User: How can a nanobody grip a surface crowded with charged side chains that water already solvates well? The target is 8-oxo-dGTP diphosphatase from Spirochaetaceae.

Target sequence: MEERLTTAGVLLRGGKVLLALRREGGSVGGLWEFPGGKVRRGEAPEEALVRELREELGLEVEVRECIYTGSFRNGQVRYTLLGFLVETEGEPRLNEMHADLRWWDVGSVREEILVPSDRPLLKALLYRSKE

Starting nanobody: QVKLEESGGGSVQAGGSLRLSCAASGHIFGGNLMGWFRQVPGKEREGVARILTRGGVTWYADSVRDRFTISQDNAKNTVYLQMNSLKLEDTAIYYCTLVMPTPRDEYVWVSVWGQGTQVTVSS

Backbone model:
Amino acid sequence: MEERLTTAGVLLRGGKVLLALRREGGSVGGLWEFPGGKVRRGEAPEEALVRELREELGLEVEVRECIYTGSFRNGQVRYTLLGFLVETEGEPRLNEMHADLRWWDVGSVREEILVPSDRPLLKALLYRSKE
Amino acid sequence: QVKLEESGGGSVQAGGSLRLSCAASGHIFGGNLMGWFRQVPGKEREGVARILTRGGVTWYADSVRDRFTISQDNAKNTVYLQMNSLKLEDTAIYYCTLVMPTPRDEYVWVSVWGQGTQVTVSS
């Protein structure tokens, strides 16, 4: 079975989480996501996440624990998403990869603003914040 | 051809322990994601525990956290699931899984699934 491994970074700061707005043009215009990307051959998922956040946001991050892994399908391909807590001192920069970047109060993020594949990661984050 | 050899299942009373093993053999690339899913008849498979063989990062479903421990022996391409304090709801078929990269494409991975091991917890 063909698969892709993909990563998502959960960047927390002062009770807020960083989300990125997908660009218009597809079926999901106006939906937000946790920034990240696919894992390459020969690359650990943590290394992929560091690379992706550098490329997409101009951030140097430290990857912490994995708080979520789950699978979803897109056509004939099965994706395994790995969600990691990340830390950085830097400020994210908007580029052509995304339409917007925003810090959201974690408690105010509703599932409906997120792309469907990221909604379980939000639930994992919210469950974790109650403990 | 990659094969997964599973062992360690069986029957146990509630509160007991079992240890599952899964050995991968064949044409295996490094940097794999291994672990277990489980399935109760009539329900979808659900993830139980997974480990990234490079770096050793682990994940557990909430229902098994603090009771199950996944570990690895990379020299043998083997992972283990220690299941303690077993409950009736842990009864299921447990499937070992391996997700590994391919030489075909930089981003293409493949999954291999074991034949499944019955775990039965009785009162």
């Amino acid at each position: 079975m063909e698969e892709r491994l993909t990563t998502a970074g959960v960047l927390l700061r002062g009770g807020k989480v960083l989300l990125a707005l997908r660009r218009e043009g597809g079926s999901v215009g106006g939906l937000w996501e946790f920034p990240g990307g696919k894992v390459r051959r020969g690359e650990a998922p943590e290394e992929a996440l560091v690379r992706e956040l550098r490329e997409e946001l101009g951030l140097e991050v430290e990857v912490r624990e994995c708080i979520y892994t789950g699978s979803f399908r897109n056509g004939q391909v099965r994706y395994t998403l790995l969600g990691f807590l990340v830390e950085t001192e830097g400020e994210p920069r908007l580029n052509e990869m995304h339409a917007d970047l925003r810090w959201w109060d974690v408690g105010s993020v509703r599932e409906e603003i997120l792309v469907p594949s990221d909604r379980p990661l939000l639930k994992a984050l919210l469950y974790r914040s109650k403990e | 051809q990659v094969k997964l050899e599973e062992s360690g299942g069986g029957s146990v009373q509630a509160g007991g322990s079992l240890r599952l093993s899964c050995a991968a053999s064949g044409h295996i690339f490094g940097g794999n994601l291994m672990g277990w899913f489980r399935q109760v008849p009539g329900k979808e498979r659900e993830g139980v525990a997974r480990i990234l063989t490079r770096g050793g990062v682990t994940w557990y479903a909430d229902s098994v956290r603090d009771r199950f421990t996944i570990s690895q022996d990379n020299a043998k391409n083997t992972v283990y699931l220690q299941m303690n304090s077993l409950k009736l709801e842990d009864t299921a078929i447990y499937y070992c899984t391996l997700v590994m990269p391919t030489p075909r494409d930089e981003y293409v991975w493949v999954s291999v699934w074991g034949q499944g091991t019955q775990v039965t917890v009785s009162s």

Reply: It has to replace the water it displaces with suitable polar partners, while covering the nonpolar patches between charges. Here the binder's CDR3 lies against the target's N-terminal strand and basic Lys38 to Arg41 stretch, while CDR2 meets the helix at Pro45 to Glu47 and the strand at Ile67 to Thr69. Numbering is sequential along each chain, not by an antibody scheme. All structures and binding effects here are predictions, and experiments might disagree.

User: What happens with p.Tyr107Gln and p.Ser111Met in the binder?

Reply: Tyr107 rests against target Lys38, Val39 and Arg40, hydrogen bonding to Arg40, while Ser111 bonds to target Met1 and Glu3. Predicted binding is much weaker, so the starting design stays. The mutant has no reliable pose. Losing the ring or the serine hydroxyl could be responsible.

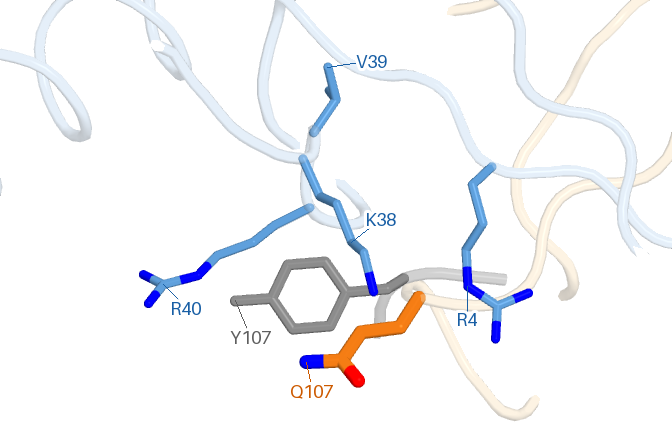
The p.Tyr107Gln site overlaid on the earlier pose, with the old side chain gray, the new one orange, and target Arg4, Lys38, Val39 and Arg40 blue. These views use one predicted model apiece and draw its polar contacts as dashes; only those that persist from model to model count as bonds in the text.

User: What about p.Val99Leu with p.Trp109Tyr?

Reply: Val99 touches target Glu3. Trp109 pairs backbones with Glu3, contacts Glu3, Leu5 and Val39, and hydrogen bonds to the Val39 backbone. This mutant has much stronger predicted binding and becomes the best design so far. Leu99 also reaches target Thr80, while Tyr109 keeps the backbone pairing and lies along Glu3, Arg4 and Leu5. The smaller ring may fit this strand better, though either substitution could contribute.

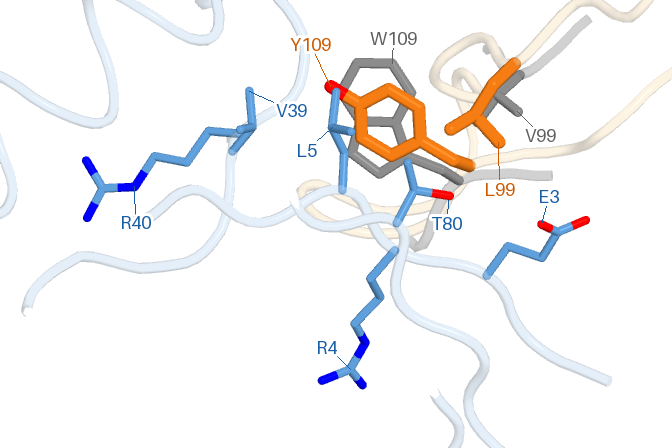
The p.Val99Leu and p.Trp109Tyr sites with target Glu3, Arg4, Leu5, Val39 and Thr80.

User: And p.Val57Ser, in CDR2?

Reply: Val57 only grazes target Glu46, Cys66 and Phe84. Predicted binding is stronger, and the substitution is carried forward. Ser57 hydrogen bonds to Glu46, so a hydroxyl probably suits that carboxylate better than a loosely packed hydrocarbon does.

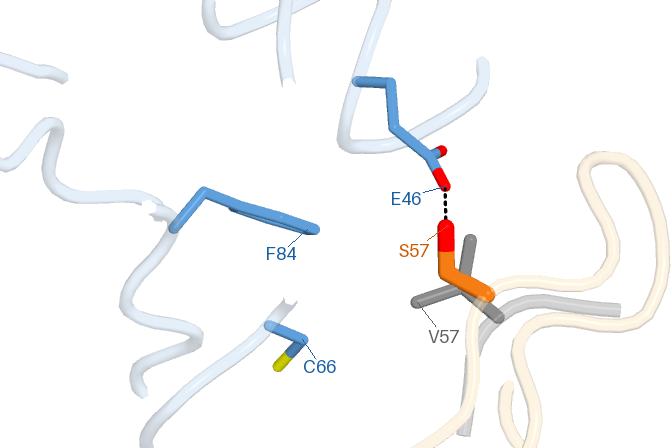
The p.Val57Ser site with target Glu46, Cys66 and Phe84.

User: How do p.Trp59Asn and p.Asp105Leu fare?

Reply: Trp59 covers target Cys66 through Thr69, and the Asp105 backbone bonds to target Arg41. Together they make predicted binding much weaker, and neither is kept. The pose shifts, leaving Asn59 against Tyr68 and Leu105 scarcely reaching Arg41. Either change might have unsettled the interface.

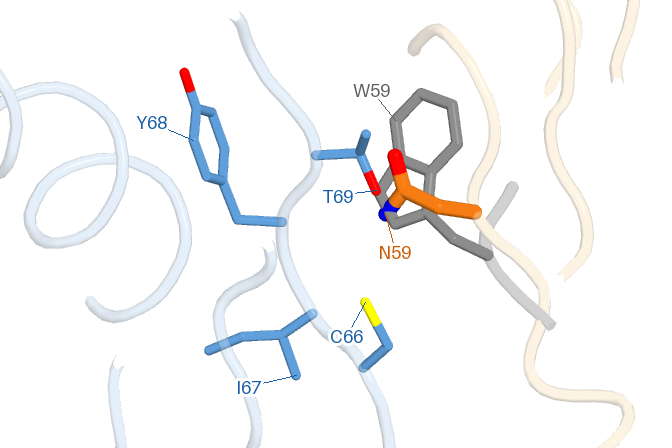
The p.Trp59Asn site with target Cys66, Ile67, Tyr68 and Thr69.

User: What do p.Arg104Glu and p.Tyr107Glu do?

Reply: Arg104 just brushes target Arg41, while Tyr107 lies across target Lys38 to Arg40. Predicted binding is far weaker than for the best design so far, which stands. No dependable pose emerges. Acids might seem suited to this basic stretch, but both mutants lacking Tyr107 fare badly, suggesting that its ring matters more than added negative charge.

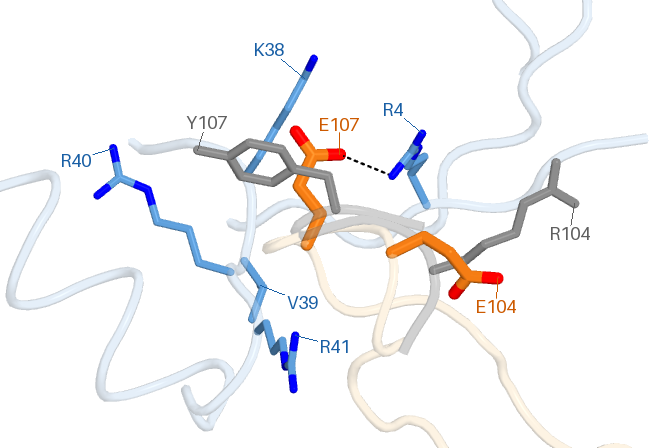
The p.Arg104Glu and p.Tyr107Glu sites with target Arg4 and Lys38 through Arg41.

User: What about p.Asn32Ser, in CDR1?

Reply: Asn32 has no lasting contact with the target. Predicted binding is essentially unchanged, and asparagine stays. Serine finds no steady partner either, which probably explains the indifference.

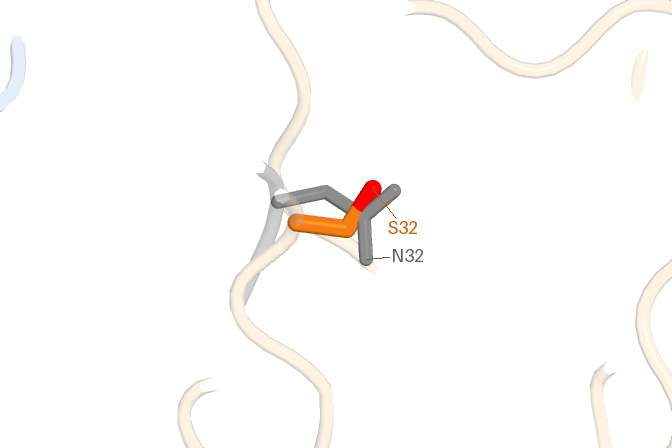
The p.Asn32Ser site, with no target residue near enough to draw.

User: And p.Tyr109Met with p.Val110Asp?

Reply: Tyr109 lines target Glu3 to Leu5, and Val110 lightly touches Glu3. The result is much weaker predicted binding, so both are dropped. Met109 preserves the tyrosine's contacts, but Asp110 has no steady partner. Binder Tyr107 gains target Arg4 while losing Val39 and its hydrogen bond to Arg40, and the Ser111 backbone releases Glu3. A flexible methionine, or an acid near Glu3, may disturb how CDR3 sits.

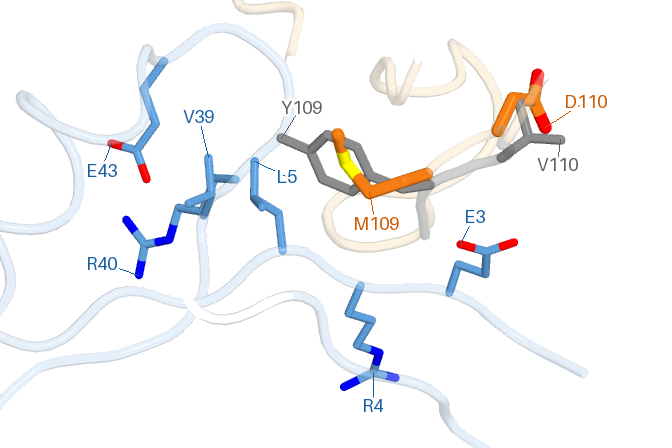
The p.Tyr109Met and p.Val110Asp sites with target Glu3, Arg4, Leu5, Val39 and Arg40.

User: How about p.Gly31Ser with p.Tyr109Trp?

Reply: Gly31, in CDR1, makes no persistent contact, and Tyr109 lies along the target's N-terminal strand. Predicted binding comes out weaker, and the pair is set aside. Ser31 touches target Ala44 and Trp109 regains its bond to the Val39 backbone, but binder Ser57 loses its bond to Glu46. This fits a preference for tyrosine at 109, although Ser31 could share the blame.

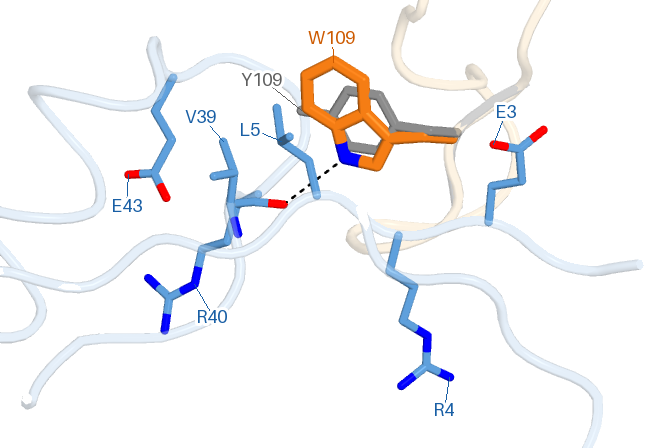
The p.Tyr109Trp site with target Glu3, Arg4, Leu5 and Val39.

User: What does p.Leu52Thr do?

Reply: Leu52, in CDR2, sits against target Pro45, Leu82 and Phe84. With threonine, predicted binding is stronger, making this the best design so far. Thr52 keeps Pro45 and both touches and hydrogen bonds to Glu46, while binder Leu33 now contacts Leu82. The likely benefit is another hydroxyl for Glu46, with some nonpolar packing preserved.

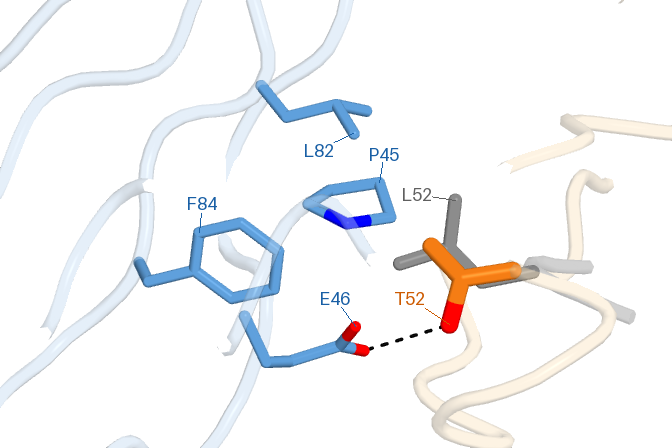
The p.Leu52Thr site with target Pro45, Glu46, Leu82 and Phe84.

User: And nearby, p.Gly56Glu?

Reply: Gly56 hardly reaches target Glu46. Predicted binding stays about level, so glycine remains. Glu56 is just as marginal, and probably avoids repulsion by facing solvent. Elsewhere, binder Arg54 gains target Ala44 and Tyr107 gains Arg4, while Leu99 loses Glu3.

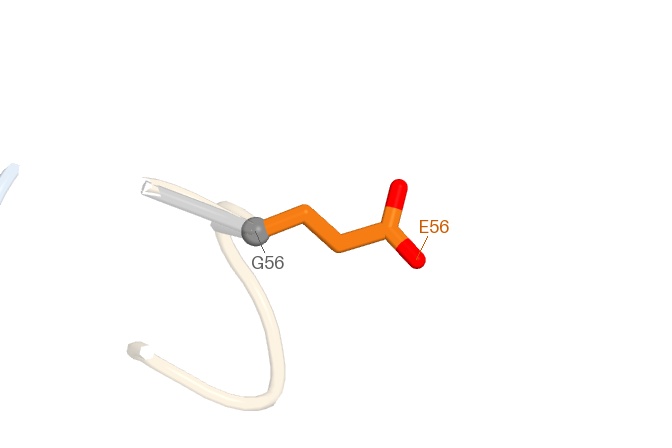
The p.Gly56Glu site, with no target residue near enough to draw.

User: What follows from p.Leu99Val and p.Arg104His?

Reply: Leu99 contacts target Glu3, Leu5 and Thr80, and Arg104 skims Arg41. There is little change in predicted binding, and neither is adopted. Val99 retains only Leu5, His104 remains peripheral, and binder Tyr109 gains a bond to the target Arg40 backbone. Since valine seems adequate, the earlier gain probably owed more to Tyr109, though no mutant isolates it.

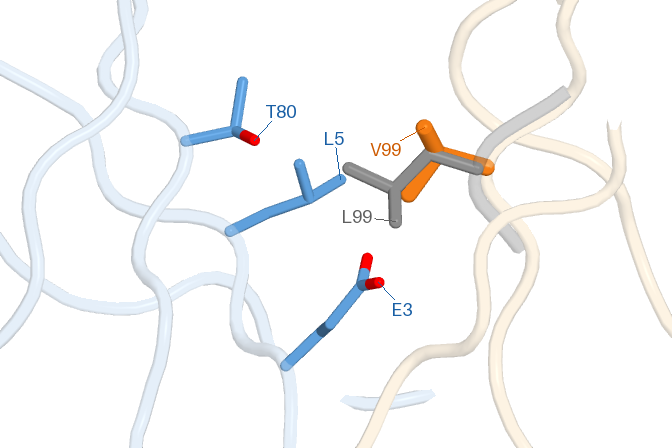
The p.Leu99Val site with target Glu3, Leu5 and Thr80.

User: What about p.Glu106Tyr?

Reply: Glu106 leans on target Arg40, forms a salt bridge with it, and pairs backbones with Arg41. Predicted binding becomes much weaker, so glutamate stays. The mutant cannot be placed with confidence, leaving the cause uncertain: it could be the lost charge or the added bulk.

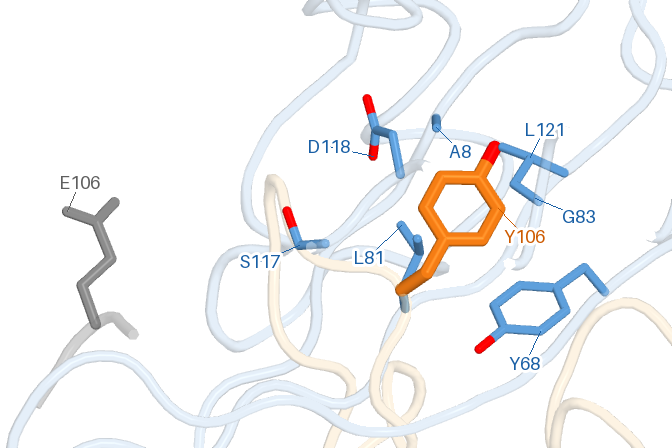
The p.Glu106Tyr mutant overlaid on the earlier pose, with target Ala8, Tyr68, Leu81, Gly83, Ser117, Asp118 and Leu121.

User: And p.Glu106Pro?

Reply: This removes the same salt bridge to target Arg40. Predicted binding is about the same, and the best design so far stands. Pro106 keeps the backbone pairing with Arg41, and binder Thr102 replaces Asp105 as a backbone partner of that residue. The charge thus looks dispensable if the loop's shape holds, so tyrosine more likely disrupts that shape.

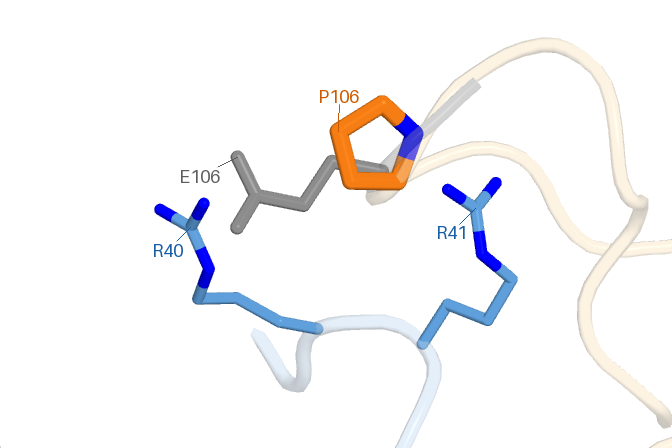
The p.Glu106Pro site with target Arg40 and Arg41.

User: How does p.Val108Thr fare?

Reply: Val108 rests on target Glu2. Predicted binding hardly moves, and valine is retained. Thr108 only brushes Glu2 and Glu3, and binder Asp105 comes near the like charge of Glu2. This edge of the site appears forgiving.

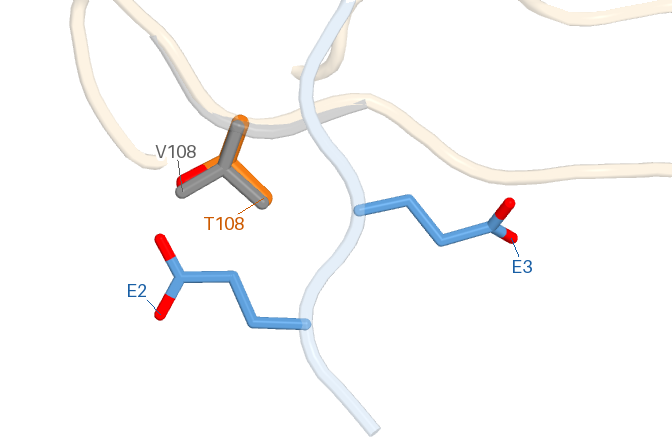
The p.Val108Thr site with target Glu2 and Glu3.

User: What about p.Arg54Leu with p.Gly55Val?

Reply: Arg54 forms a salt bridge with target Glu47 and bonds to the Gly42 backbone, while Gly55 grazes Ala44 and Glu46. The pair leaves predicted binding similar and is not kept. Leu54 settles against Ala44 and Val55 against Glu46. New packing may offset the lost polar contacts, which are often worth little when exposed to water.

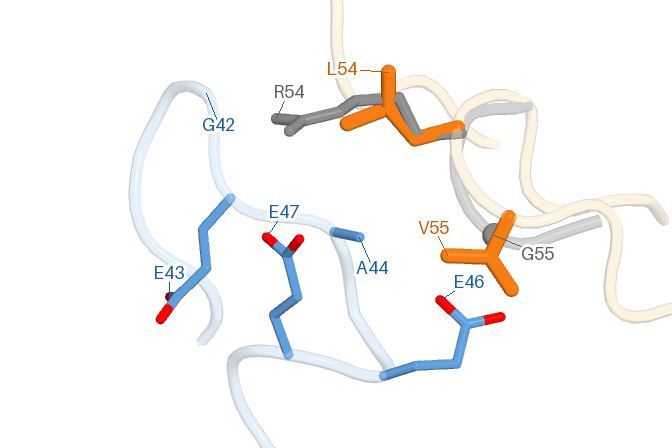
The p.Arg54Leu and p.Gly55Val sites with target Gly42, Ala44, Glu46 and Glu47.

User: What does p.Trp59Asn do alone?

Reply: Trp59 spans target Cys66 through Thr69. Predicted binding is roughly unchanged, so tryptophan stays. Asn59 hydrogen bonds to the backbones of Cys66, Ile67 and Thr69 and to the Thr69 side chain, plausibly compensating for the ring. The earlier loss therefore points to p.Asp105Leu or the combination, although that mutant also lacked Thr52.

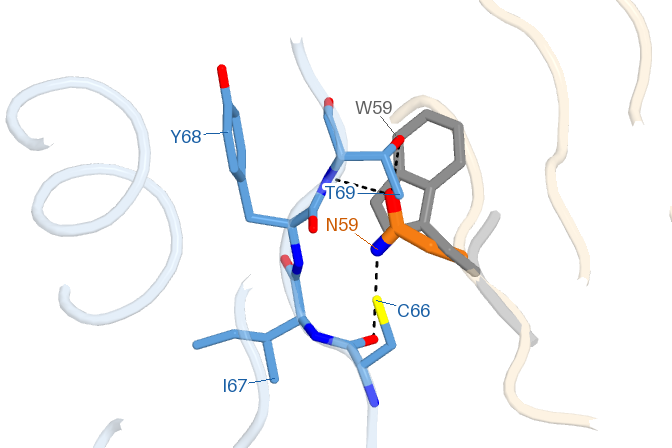
The p.Trp59Asn site beside target Cys66 through Thr69.

User: And p.Arg50Ser?

Reply: Arg50, in CDR2, makes only glancing contact with target Thr69 and Thr80. No clear change in predicted binding results, and arginine remains. Ser50 hydrogen bonds to Thr69, perhaps gaining no more than it gives up with water.

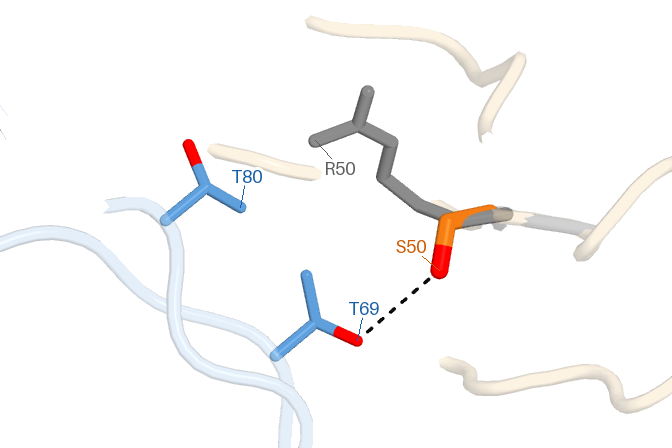
The p.Arg50Ser site with target Thr69 and Thr80.

User: Which design is best overall?

Reply: The one carrying p.Leu52Thr, p.Val57Ser, p.Val99Leu and p.Trp109Tyr. Its predicted binding is much stronger than the starting design's, and its interface is modelled with confidence.

Final nanobody: QVKLEESGGGSVQAGGSLRLSCAASGHIFGGNLMGWFRQVPGKEREGVARITTRGGSTWYADSVRDRFTISQDNAKNTVYLQMNSLKLEDTAIYYCTLLMPTPRDEYVYVSVWGQGTQVTVSS

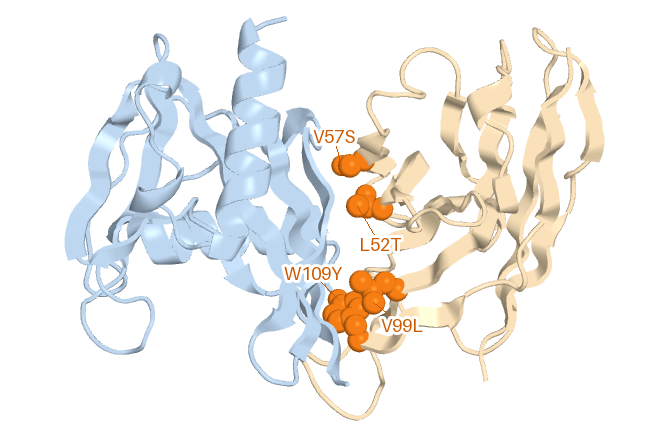
The whole final complex, with the target pale blue, the binder pale orange, and side chains that differ from the start as orange spheres.

User: So what does this target want from a binder?

Reply: In CDR2, the predictions favor small hydroxyl side chains at 52 and 57 that hydrogen bond to target Glu46, each supported by a single substitution. Binder position 59 can meet target Cys66 to Thr69 with either tryptophan's ring or asparagine's amide.

In CDR3, they favor a backbone that pairs with target Glu3 and Arg41, with tyrosine at 109 along Glu3 to Leu5 and tyrosine at 107 across Lys38 to Arg40. The evidence for both tyrosines comes from paired substitutions. Position 99 accepts leucine or valine, and 106 accepts glutamate or proline. The changes tried at binder positions 32, 50, 54, 55, 56 and 108 make little difference.

The predictions argue against tyrosine at 106 and, less directly, against removing the rings at 107 and 109 or introducing Leu105 or Asp110. Despite the target's many charges, they reward loop fit and well-placed hydroxyls more than individual salt bridges.